A nanobody against an Alteromonas thioredoxin

A methionine on one of the target's helices, with glutamates on either side, was the landmark of this site: a greasy side chain in charged surroundings. The target was a thioredoxin from an unclassified Alteromonas, and the binder was a nanobody. Every structure was a computed model, and every verdict on binding was a prediction drawn from such models, with nothing measured.

The target sequence: MNLVPDDSHAGTTIAEPELVLLYFTAQWCAPCKQLGPSMSMLTEAYKAKVRVVKIDADEKFEMMRELGLRAIPALVLMHSDKRLDERIGLQSYNDLTQWLDSHIQLLKK

The starting nanobody: QVQLVESGGGLVQVGGSLRLSCVVSGSFSSNDLLGWYRQAPGKRREMVADILGETRKYYAGSVKGRFTISRDNAKKTSYLQMNNVKPEDTGVYYCRLLGWGSYWGQGTQVTVSS

Folding the sequences together gives this model.
């Protein structure tokens, strides 16, 4: 058995992740382009535990305003309808994994 | 594969009401971001309303107070209740699902007449 519970026997019926990561980005945003490869890796590495939803900031101005987001790239971590945390600006892949892991661990308690 | 099908468009008089529906087939999660967009002739497609999860709703300023977005997760359906419609509400309305990917419906025409 793998150390990560990624059992293909359950197929696509594995429970949907409880955590949703909203990723606000735009094609004109240079720091967003720099973050892109890290977000692609994060999305794949965490697909069993976190659903990453990529959001074009140009299409979601009201959502960003209501969430208080004044800059991109922005990452907003949600559990159910509750905002758990956020990160603004360029982040390293390692910082992002440590950040997500800490929240995943807290949910186990 | 995810497919979205809008219905409920048509002709409506100024000040009237209309309810649009969007049925999702395929993968669907209560955590998906569901939205409605519209496009008037000669204009860019614009966001009208979004619903994130079950309670977080967002509206374009031009429709706030007049339109209400809702979802029925058991039916995999998104709704847009359009009240007190105005001529500028005329256009093709598209539903959208943002989840593991981004998916669009094919659109339903809404025409507001005097």
């Amino acid at each position: 058995m793998n150390l990560v519970p990624d059992d293909s026997h359950a197929g696509t019926t594995i429970a949907e992740p409880e955590l949703v990561l909203l990723y606000f980005t735009a094609q004109w945003c240079a720091p967003c382009k720099q973050l892109g490869p890290s977000m692609s890796m994060l999305t794949e590495a965490y697909k069993a535990k976190v659903r990453v939803v990529k959001i074009d900031a140009d299409e979601k101005f009201e959502m960003m305003r209501e969430l208080g987001l004044r800059a991109i790239p922005a990452l907003v971590l949600m559990h159910s309808d509750k905002r758990l945390d956020e990160r603004i600006g360029l982040q390293s892949y390692n910082d992002l994994t440590q950040w997500l892991d800490s929240h995943i661990q807290l949910l186990k308690k | 594969q995810v497919q979205l099908v809008e219905s409920g468009g048509g002709l409506v008089q100024v000040g009237g009401s209309l309810r649009l529906s969007c049925v999702v087939s395929g993968s669907f999660s209560s955590n998906d971001l569901l939205g409605w967009y519209r496009q008037a002739p000669g204009k860019r497609r614009e966001m009208v309303a979004d619903i994130l999860g079950e309670t977080r709703k967002y509206y374009a300023g031009s429709v706030k107070g007049r339109f209400t977005i809702s979802r029925d997760n058991a039916k995999k359906t998104s709704y847009l209740q359009m009240n007190n419609v105005k001529p500028e509400d005329t256009g093709v309305y598209y539903c959208r699902l943002l989840g593991w990917g981004s998916y669009w419906g094919q659109g339903t025409q809404v025409t507001v007449s005097s």

Residues were numbered sequentially along each chain, with no antibody numbering scheme. That methionine was the target's Met63, and in the starting model the binder's Leu33, Leu52 and Tyr58 gathered around it. Nearby, the binder's Tyr37 and Asp50 met the target's Lys60. Farther out, CDR1 reached the target's Glu16 and Arg51, CDR2 reached its Asp81, and Trp100 of CDR3 lay against its Pro17, Lys47 and Arg51. Each mutant was built on the best design so far, the current lead, and compared with it.

Mutant 1. The change was Y58R, in CDR2, where the tyrosine had rested on the target's Met63 and Glu66. Taken alone, it was predicted to make binding far weaker, and the starting design remained the lead. No dependable pose emerged. Arginine might have seemed a natural partner for the glutamates on this helix, but it probably made a poor substitute for a nonpolar surface over the methionine.

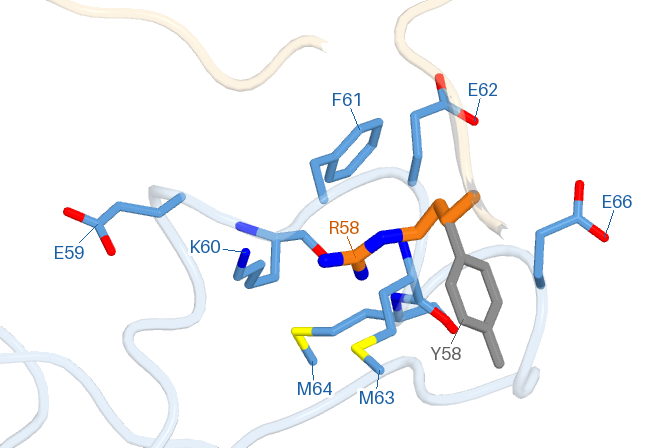
Y58R laid onto the starting pose near the target's Glu62, Met63 and Glu66, with the old side chain gray, the new one orange and target residues blue. These views use one predicted model apiece and draw its polar contacts as dashes; the text counts only contacts that most of the models share.

Mutant 2. Y58F took only the hydroxyl from that same tyrosine, leaving the ring that had touched the target's Met63 and Glu66. The prediction showed no real difference from the current lead, which stayed. Phenylalanine kept those contacts and added the target's Leu67, while the binder's Asp50 took over from Leu52 against Met63. The hydroxyl was apparently dispensable.

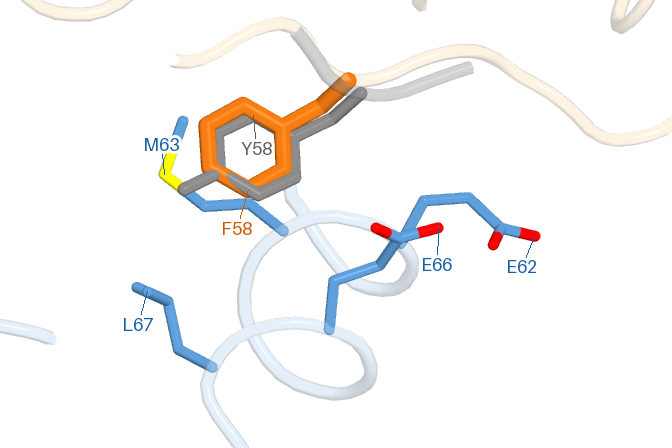
Y58F beside the target's Glu62, Met63, Glu66 and Leu67.

Mutant 3. N31S in CDR1 came together with L52T in CDR2. The asparagine had leaned on the target's Val20, and the leucine on its Leu22 and Met63. With these changes, the modelled binder gripped the target far worse, and neither was kept. It found no convincing pose. Both side chains had become shorter, and threonine brought a hydroxyl to a greasy patch, but the loss could not be assigned to either change separately.

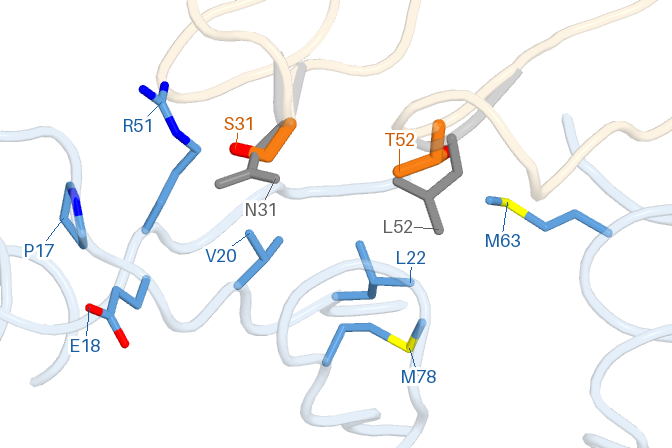
N31S and L52T laid onto the starting pose, near the target's Val20, Leu22, Arg51 and Met63.

Mutant 4. L52G removed the side chain that had lain against the target's Leu22 and Met63. The predicted result was a large loss of affinity, so the lead was unchanged. The model could not place this binder with confidence. Glycine probably left the hydrophobic patch uncovered, and it may also have loosened CDR2.

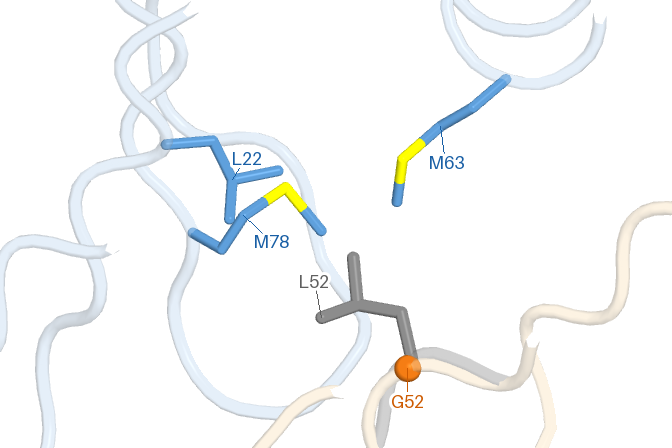
L52G laid onto the starting pose, with the target's Leu22, Met63 and Met78.

Mutant 5. Y59D replaced a CDR2 tyrosine that had only grazed the target's Glu62. Relative to the current lead, the mutant was expected to bind far worse, and it was dropped. There was no reliable pose, and so faint an original contact did not explain the result. The tyrosine may have supported the nanobody's own structure, or the new negative charge may have been unwelcome near an acidic helix.

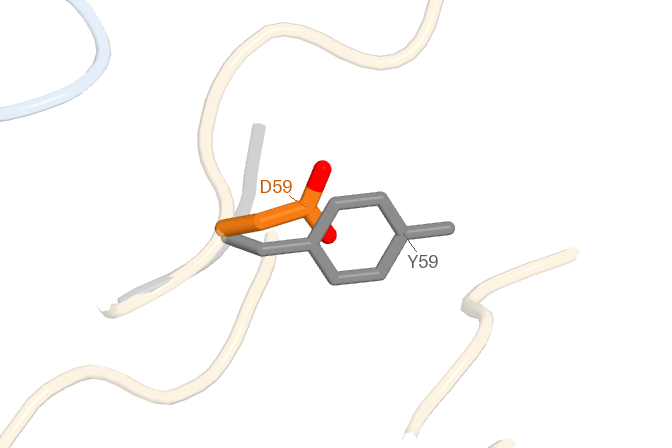
Y59D laid onto the starting pose, with no target residue close enough to be drawn.

Mutant 6. R56Y was paired with Y58R in CDR2. Arg56 had touched the target's Met78 and hydrogen-bonded to the backbone of its Asp81, while Tyr58 had covered its Met63 and Glu66. Together, the changes were predicted to leave the binder much less tightly held, and both were discarded. No trustworthy pose was found. Y58R had done the same by itself, so this showed only that a tyrosine at 56 did not rescue it.

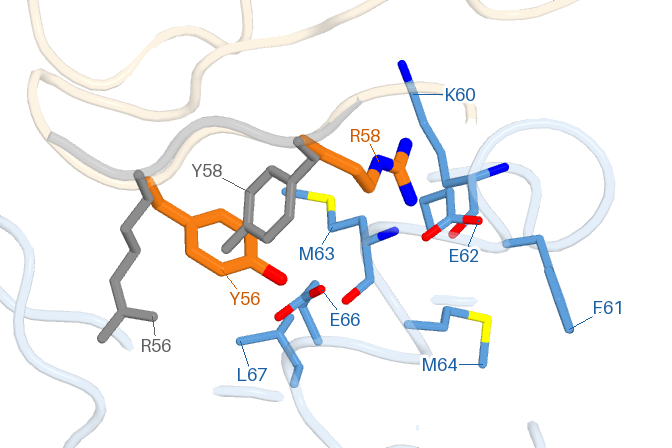
R56Y and Y58R laid onto the starting pose, near the target's Glu62, Met63, Glu66 and Leu67.

Mutant 7. T55N altered a CDR2 threonine that had pressed against the target's Asp81, hydrogen-bonding to it through both backbone and side chain. The model gave an improvement, and this mutant became the current lead. Asparagine kept the packing and side-chain bond but lost the backbone bond, and the pose shifted. In CDR1, Ser30 gained hydrogen bonds to the target's Glu16, while Ser29 left Glu16 and traded its bond to the target's Arg51 for packing. The binder's Leu52 also slipped off Met63. The benefit plausibly came from this reseating, since the local contacts were no richer.

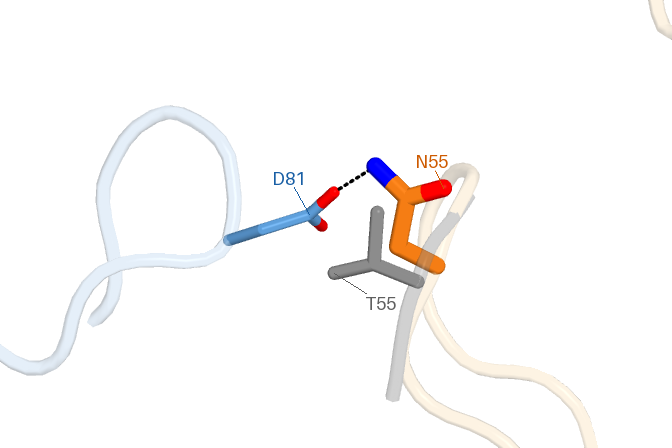
T55N beside the target's Asp81.

Mutant 8. L98R lay in CDR3, where the leucine had just brushed the target's Val53, Lys54 and Lys60. With arginine there, the computed grip was about the same, and the T55N design stayed in front. Arg98 hydrogen-bonded to the backbone of the target's Lys54, and the binder's Arg56 and Tyr58 gained a salt bridge and a hydrogen bond, respectively, to the target's Glu66. The cost of placing a positive charge near lysines may have offset these additions.

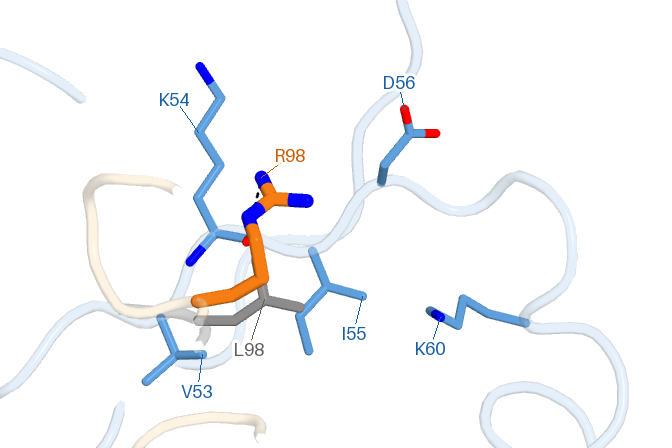
L98R with the target's Val53, Lys54, Ile55, Asp56 and Lys60.

Mutant 9. G99F put a large ring on a CDR3 glycine whose backbone had hydrogen-bonded to the backbone of the target's Lys54. Predicted affinity fell sharply, and the change was not kept. The backbone bond survived and the ring lay on the target's Arg51, but the pose moved. The binder's Ser27 and Asp32 made new contacts with Arg51, and its Glu54 with the target's Asp81, while its Asn31 lost hold of Arg51 and of the target's Pro17 backbone. Most likely, so close an approach to the target's strand left little room for a bulky side chain.

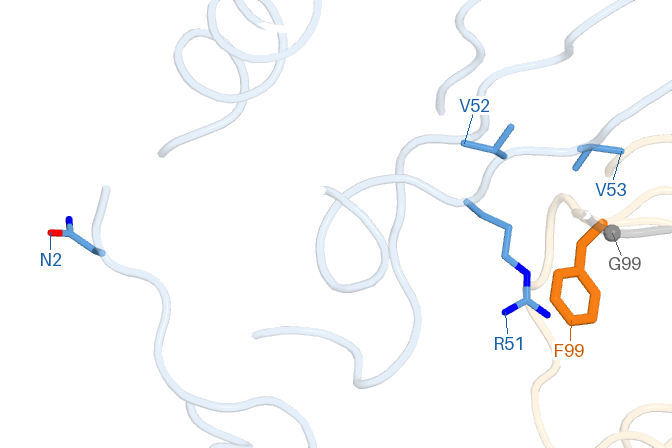
G99F with the target's Asn2, Arg51, Val52 and Val53.

Mutant 10. N55S in CDR2 was combined with G101D in CDR3. Asn55 had packed against and hydrogen-bonded to the target's Asp81, whereas Gly101 had made no lasting contact. Relative to the current lead, the pair was predicted to bind better, and both changes were carried forward. Serine bonded to Asp81 through side chain and backbone, and the backbone of the binder's Glu54 joined in, although Ser30 lost its side-chain bond to the target's Glu16. Asp101 found no steady partner. A closer fit of the loop around Asp81 was a reasonable explanation, but neither change was tested alone.

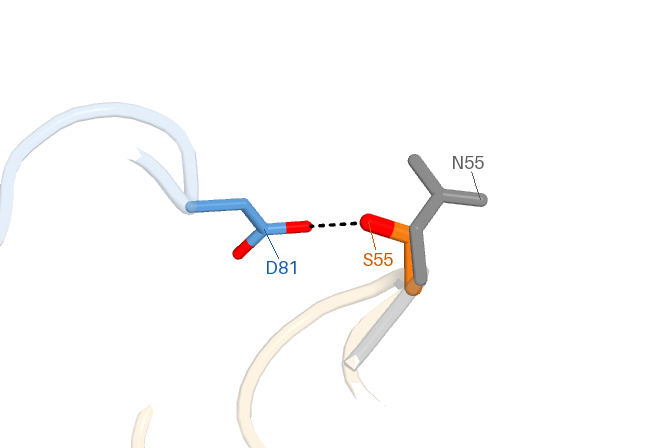
N55S beside the target's Asp81.

Mutant 11. L98T returned to the CDR3 leucine that had skimmed the target's Val53, Lys54 and Lys60. Taken alone, this change was expected to tighten binding, and the mutant became the current lead. Threonine only grazed Val53 and Lys54 and no longer reached Lys60, so the contacts did not account for the gain. Perhaps a small, beta-branched residue suited the shape of the loop better than leucine or arginine had.

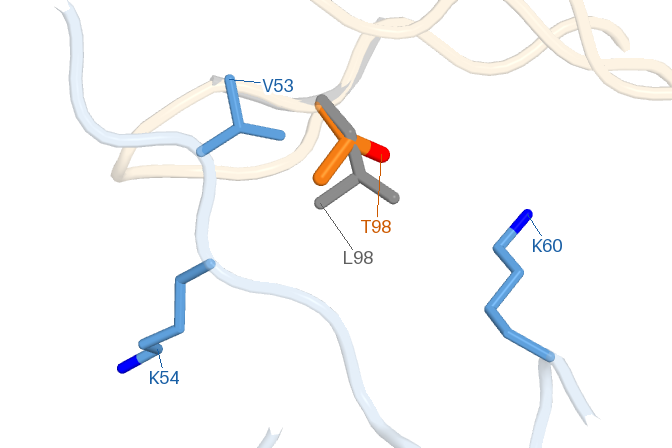
L98T near the target's Val53, Lys54 and Lys60.

Mutant 12. L52V shortened the CDR2 leucine, which in the current lead rested on the target's Leu22. The model showed neither progress nor regression, and leucine was retained. Valine touched both Leu22 and the target's Met63. Set beside the glycine result, this suggested that the position needed some hydrophobic bulk but could do without leucine's full length.

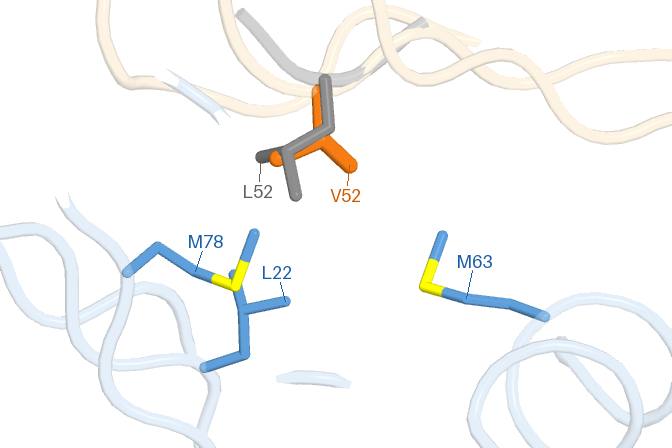
L52V with the target's Leu22, Met63 and Met78.

Mutant 13. S30R changed a CDR1 serine whose backbone had hydrogen-bonded to the target's Glu16. With this change, the binder was predicted to hold on about as well as before, so the lead stood. Arginine preserved the backbone bond and lay against Glu16 without forming a salt bridge. Opposite charges that were merely close apparently added little.

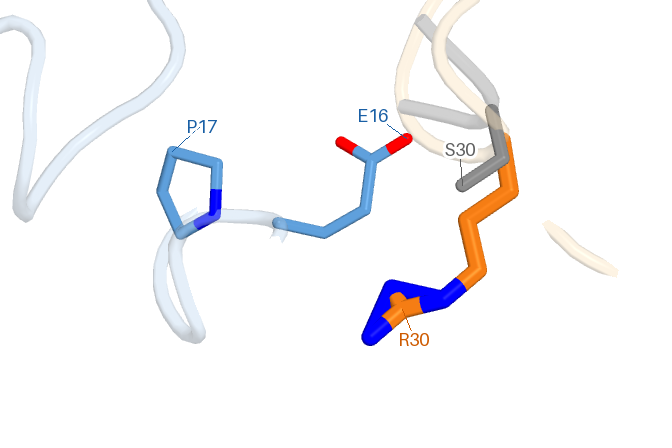
S30R beside the target's Glu16 and Pro17.

Mutant 14. S30N tried a neutral amide at the same serine, with its backbone link to the target's Glu16. Computed affinity was essentially unchanged, and serine stayed. Asparagine made the same backbone bond and nothing more. Since serine, arginine and asparagine fared alike, the main chain was probably doing the work here.

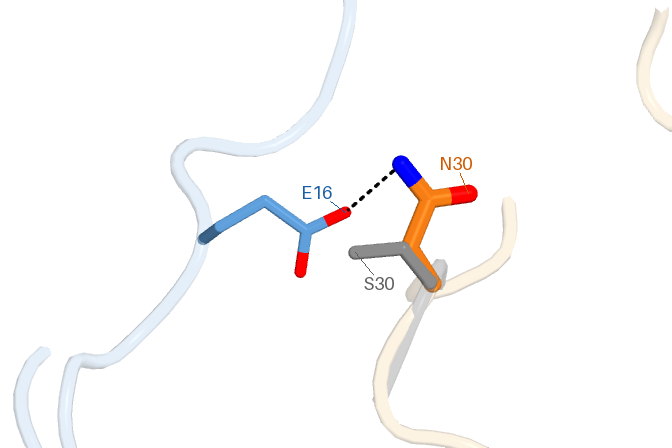
S30N beside the target's Glu16.

Mutant 15. R56L replaced the CDR2 arginine that had lain across the target's Met78 and Asp81 and hydrogen-bonded to the Asp81 backbone. Against the current lead, predicted binding was about level, and the change was not adopted. Leucine still touched Asp81 but gave up Met78 and the hydrogen bond. Neither those contacts nor the positive charge seemed essential.

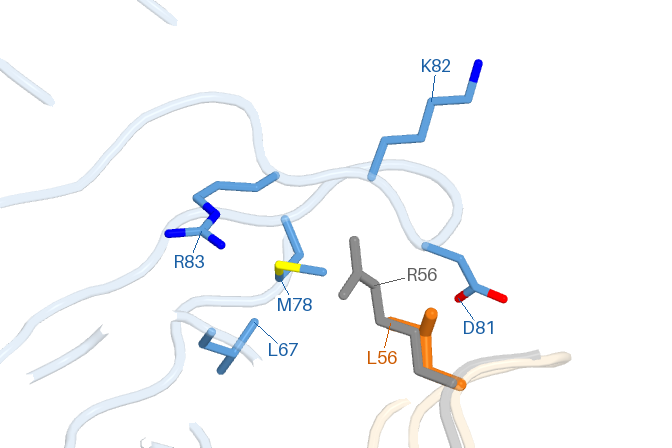
R56L among the target's Leu67, Met78, Asp81, Lys82 and Arg83.

Mutant 16. D50L exchanged a CDR2 aspartate that had packed against the target's Lys60 and formed a salt bridge with it. On its own, the change was expected to weaken binding, and aspartate was kept. Leucine still touched Lys60 and now reached the target's Met63, but the salt bridge was gone. The extra nonpolar contact probably could not compensate for depriving the lysine of its counter-charge, especially with the binder's Arg96 close by.

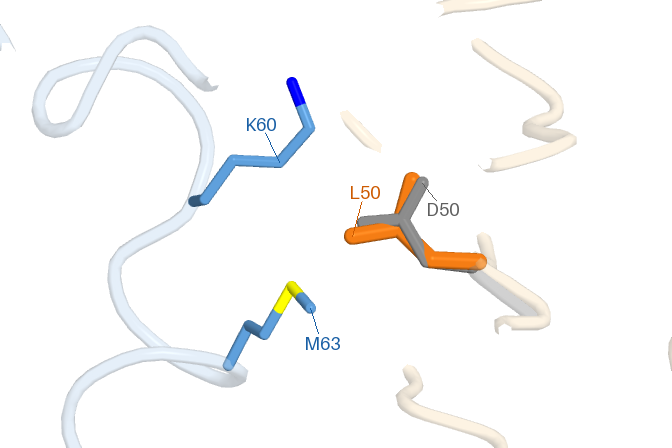
D50L with the target's Lys60 and Met63.

Mutant 17. S55G removed the CDR2 serine side chain, which along with its backbone had hydrogen-bonded to the target's Asp81. In the model this was a draw, and the lead did not change. Glycine retained the backbone bond. The binder's Glu54 settled against the target's Ser80 and Asp81, while its Arg56 left the target's Met78. The serine hydroxyl thus looked optional, perhaps because the loop could adjust around Asp81.

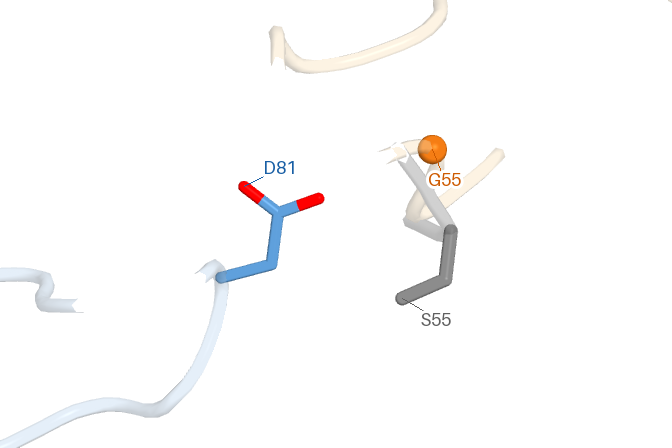
S55G beside the target's Asp81.

Mutant 18. Y58V swapped the CDR2 ring over the target's Met63 and Glu66 for a small branched side chain. With valine, the predicted grip was much the same, and tyrosine stayed. Valine kept those contacts and added the target's Glu62, while the binder's Arg56 stopped packing on Asp81. Tyrosine, phenylalanine and valine had all served where arginine had not, which suggested that an uncharged, hydrophobic surface mattered more than a ring.

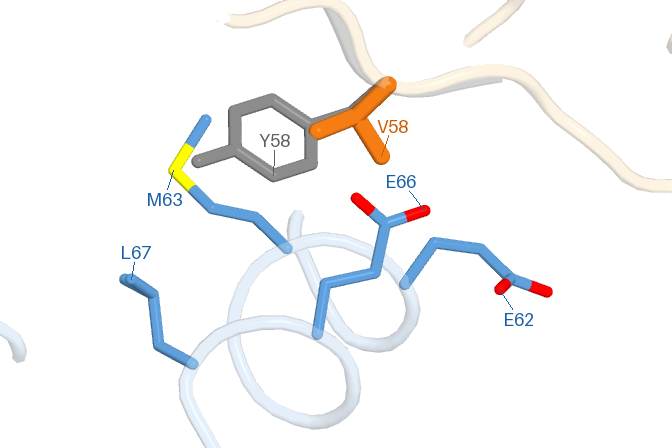
Y58V with the target's Glu62, Met63, Glu66 and Leu67.

Mutant 19. R56H changed the CDR2 arginine lying on the target's Met78 and Asp81 and bonded to the Asp81 backbone. The prediction was no appreciable change in affinity, and arginine remained. Histidine reproduced both the packing and the hydrogen bond. Given that leucine had also been tolerated, the position appeared to be permissive.

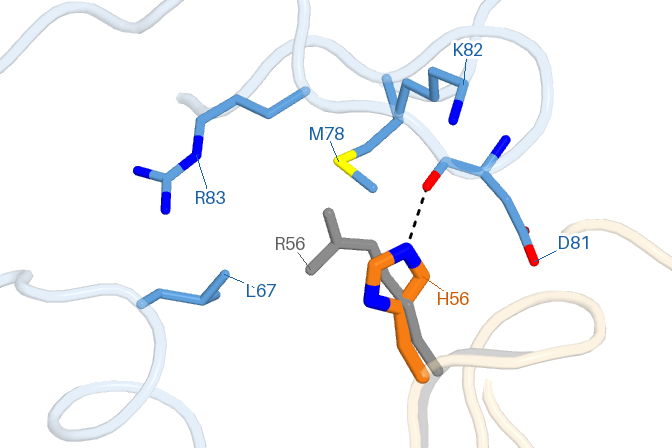
R56H among the target's Leu67, Met78, Asp81, Lys82 and Arg83.

The best design overall was mutant 11, which differed from the start by T55S, reached by way of asparagine, L98T and G101D. Its modelled interface was confident, and it was predicted to bind far better than the starting nanobody.

The final sequence: QVQLVESGGGLVQVGGSLRLSCVVSGSFSSNDLLGWYRQAPGKRREMVADILGESRKYYAGSVKGRFTISRDNAKKTSYLQMNNVKPEDTGVYYCRLTGWDSYWGQGTQVTVSS

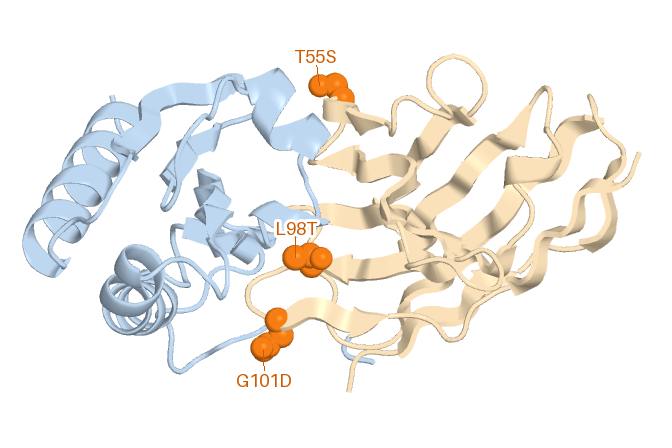
The whole final complex, with the target pale blue, the binder pale orange and the side chains that differ from the start shown as orange spheres.

What, then, did this target want? The predictions favored hydrophobic cover for its Leu22 and Met63, with leucine or valine at binder position 52 and tyrosine, phenylalanine or valine at 58. They favored aspartate at 50, opposite the target's Lys60, and glycine at 99, where the binder's backbone met that of the target's Lys54. Threonine was the best residue tried at 98. Serine or glycine suited 55, beside the target's Asp81, in designs that also carried Asp101, while positions 30 and 56 allowed some freedom.

Other binder residues supported the final model but were never varied. Leu33 lay on the target's Ile55 and Met63, and Tyr37 hydrogen-bonded to its Lys60. Asp32, Lys64 and Arg96 formed salt bridges with the target's Arg51, its Glu62 and Glu66, and its Glu59, respectively. Trp100 had come to rest among the target's Tyr23, Met39, Ser40, Thr43, Val52 and Lys54, bonding backbone to backbone with Val52.

The predictions argued against arginine at binder position 58, glycine at 52, leucine at 50, aspartate in place of Tyr59, a bulky ring at 99, and N31S combined with L52T. They favored a binder that kept the greasy patch covered, Lys60 paired and CDR3 close to the target's strand, and they often gave no reward for simply adding contacts.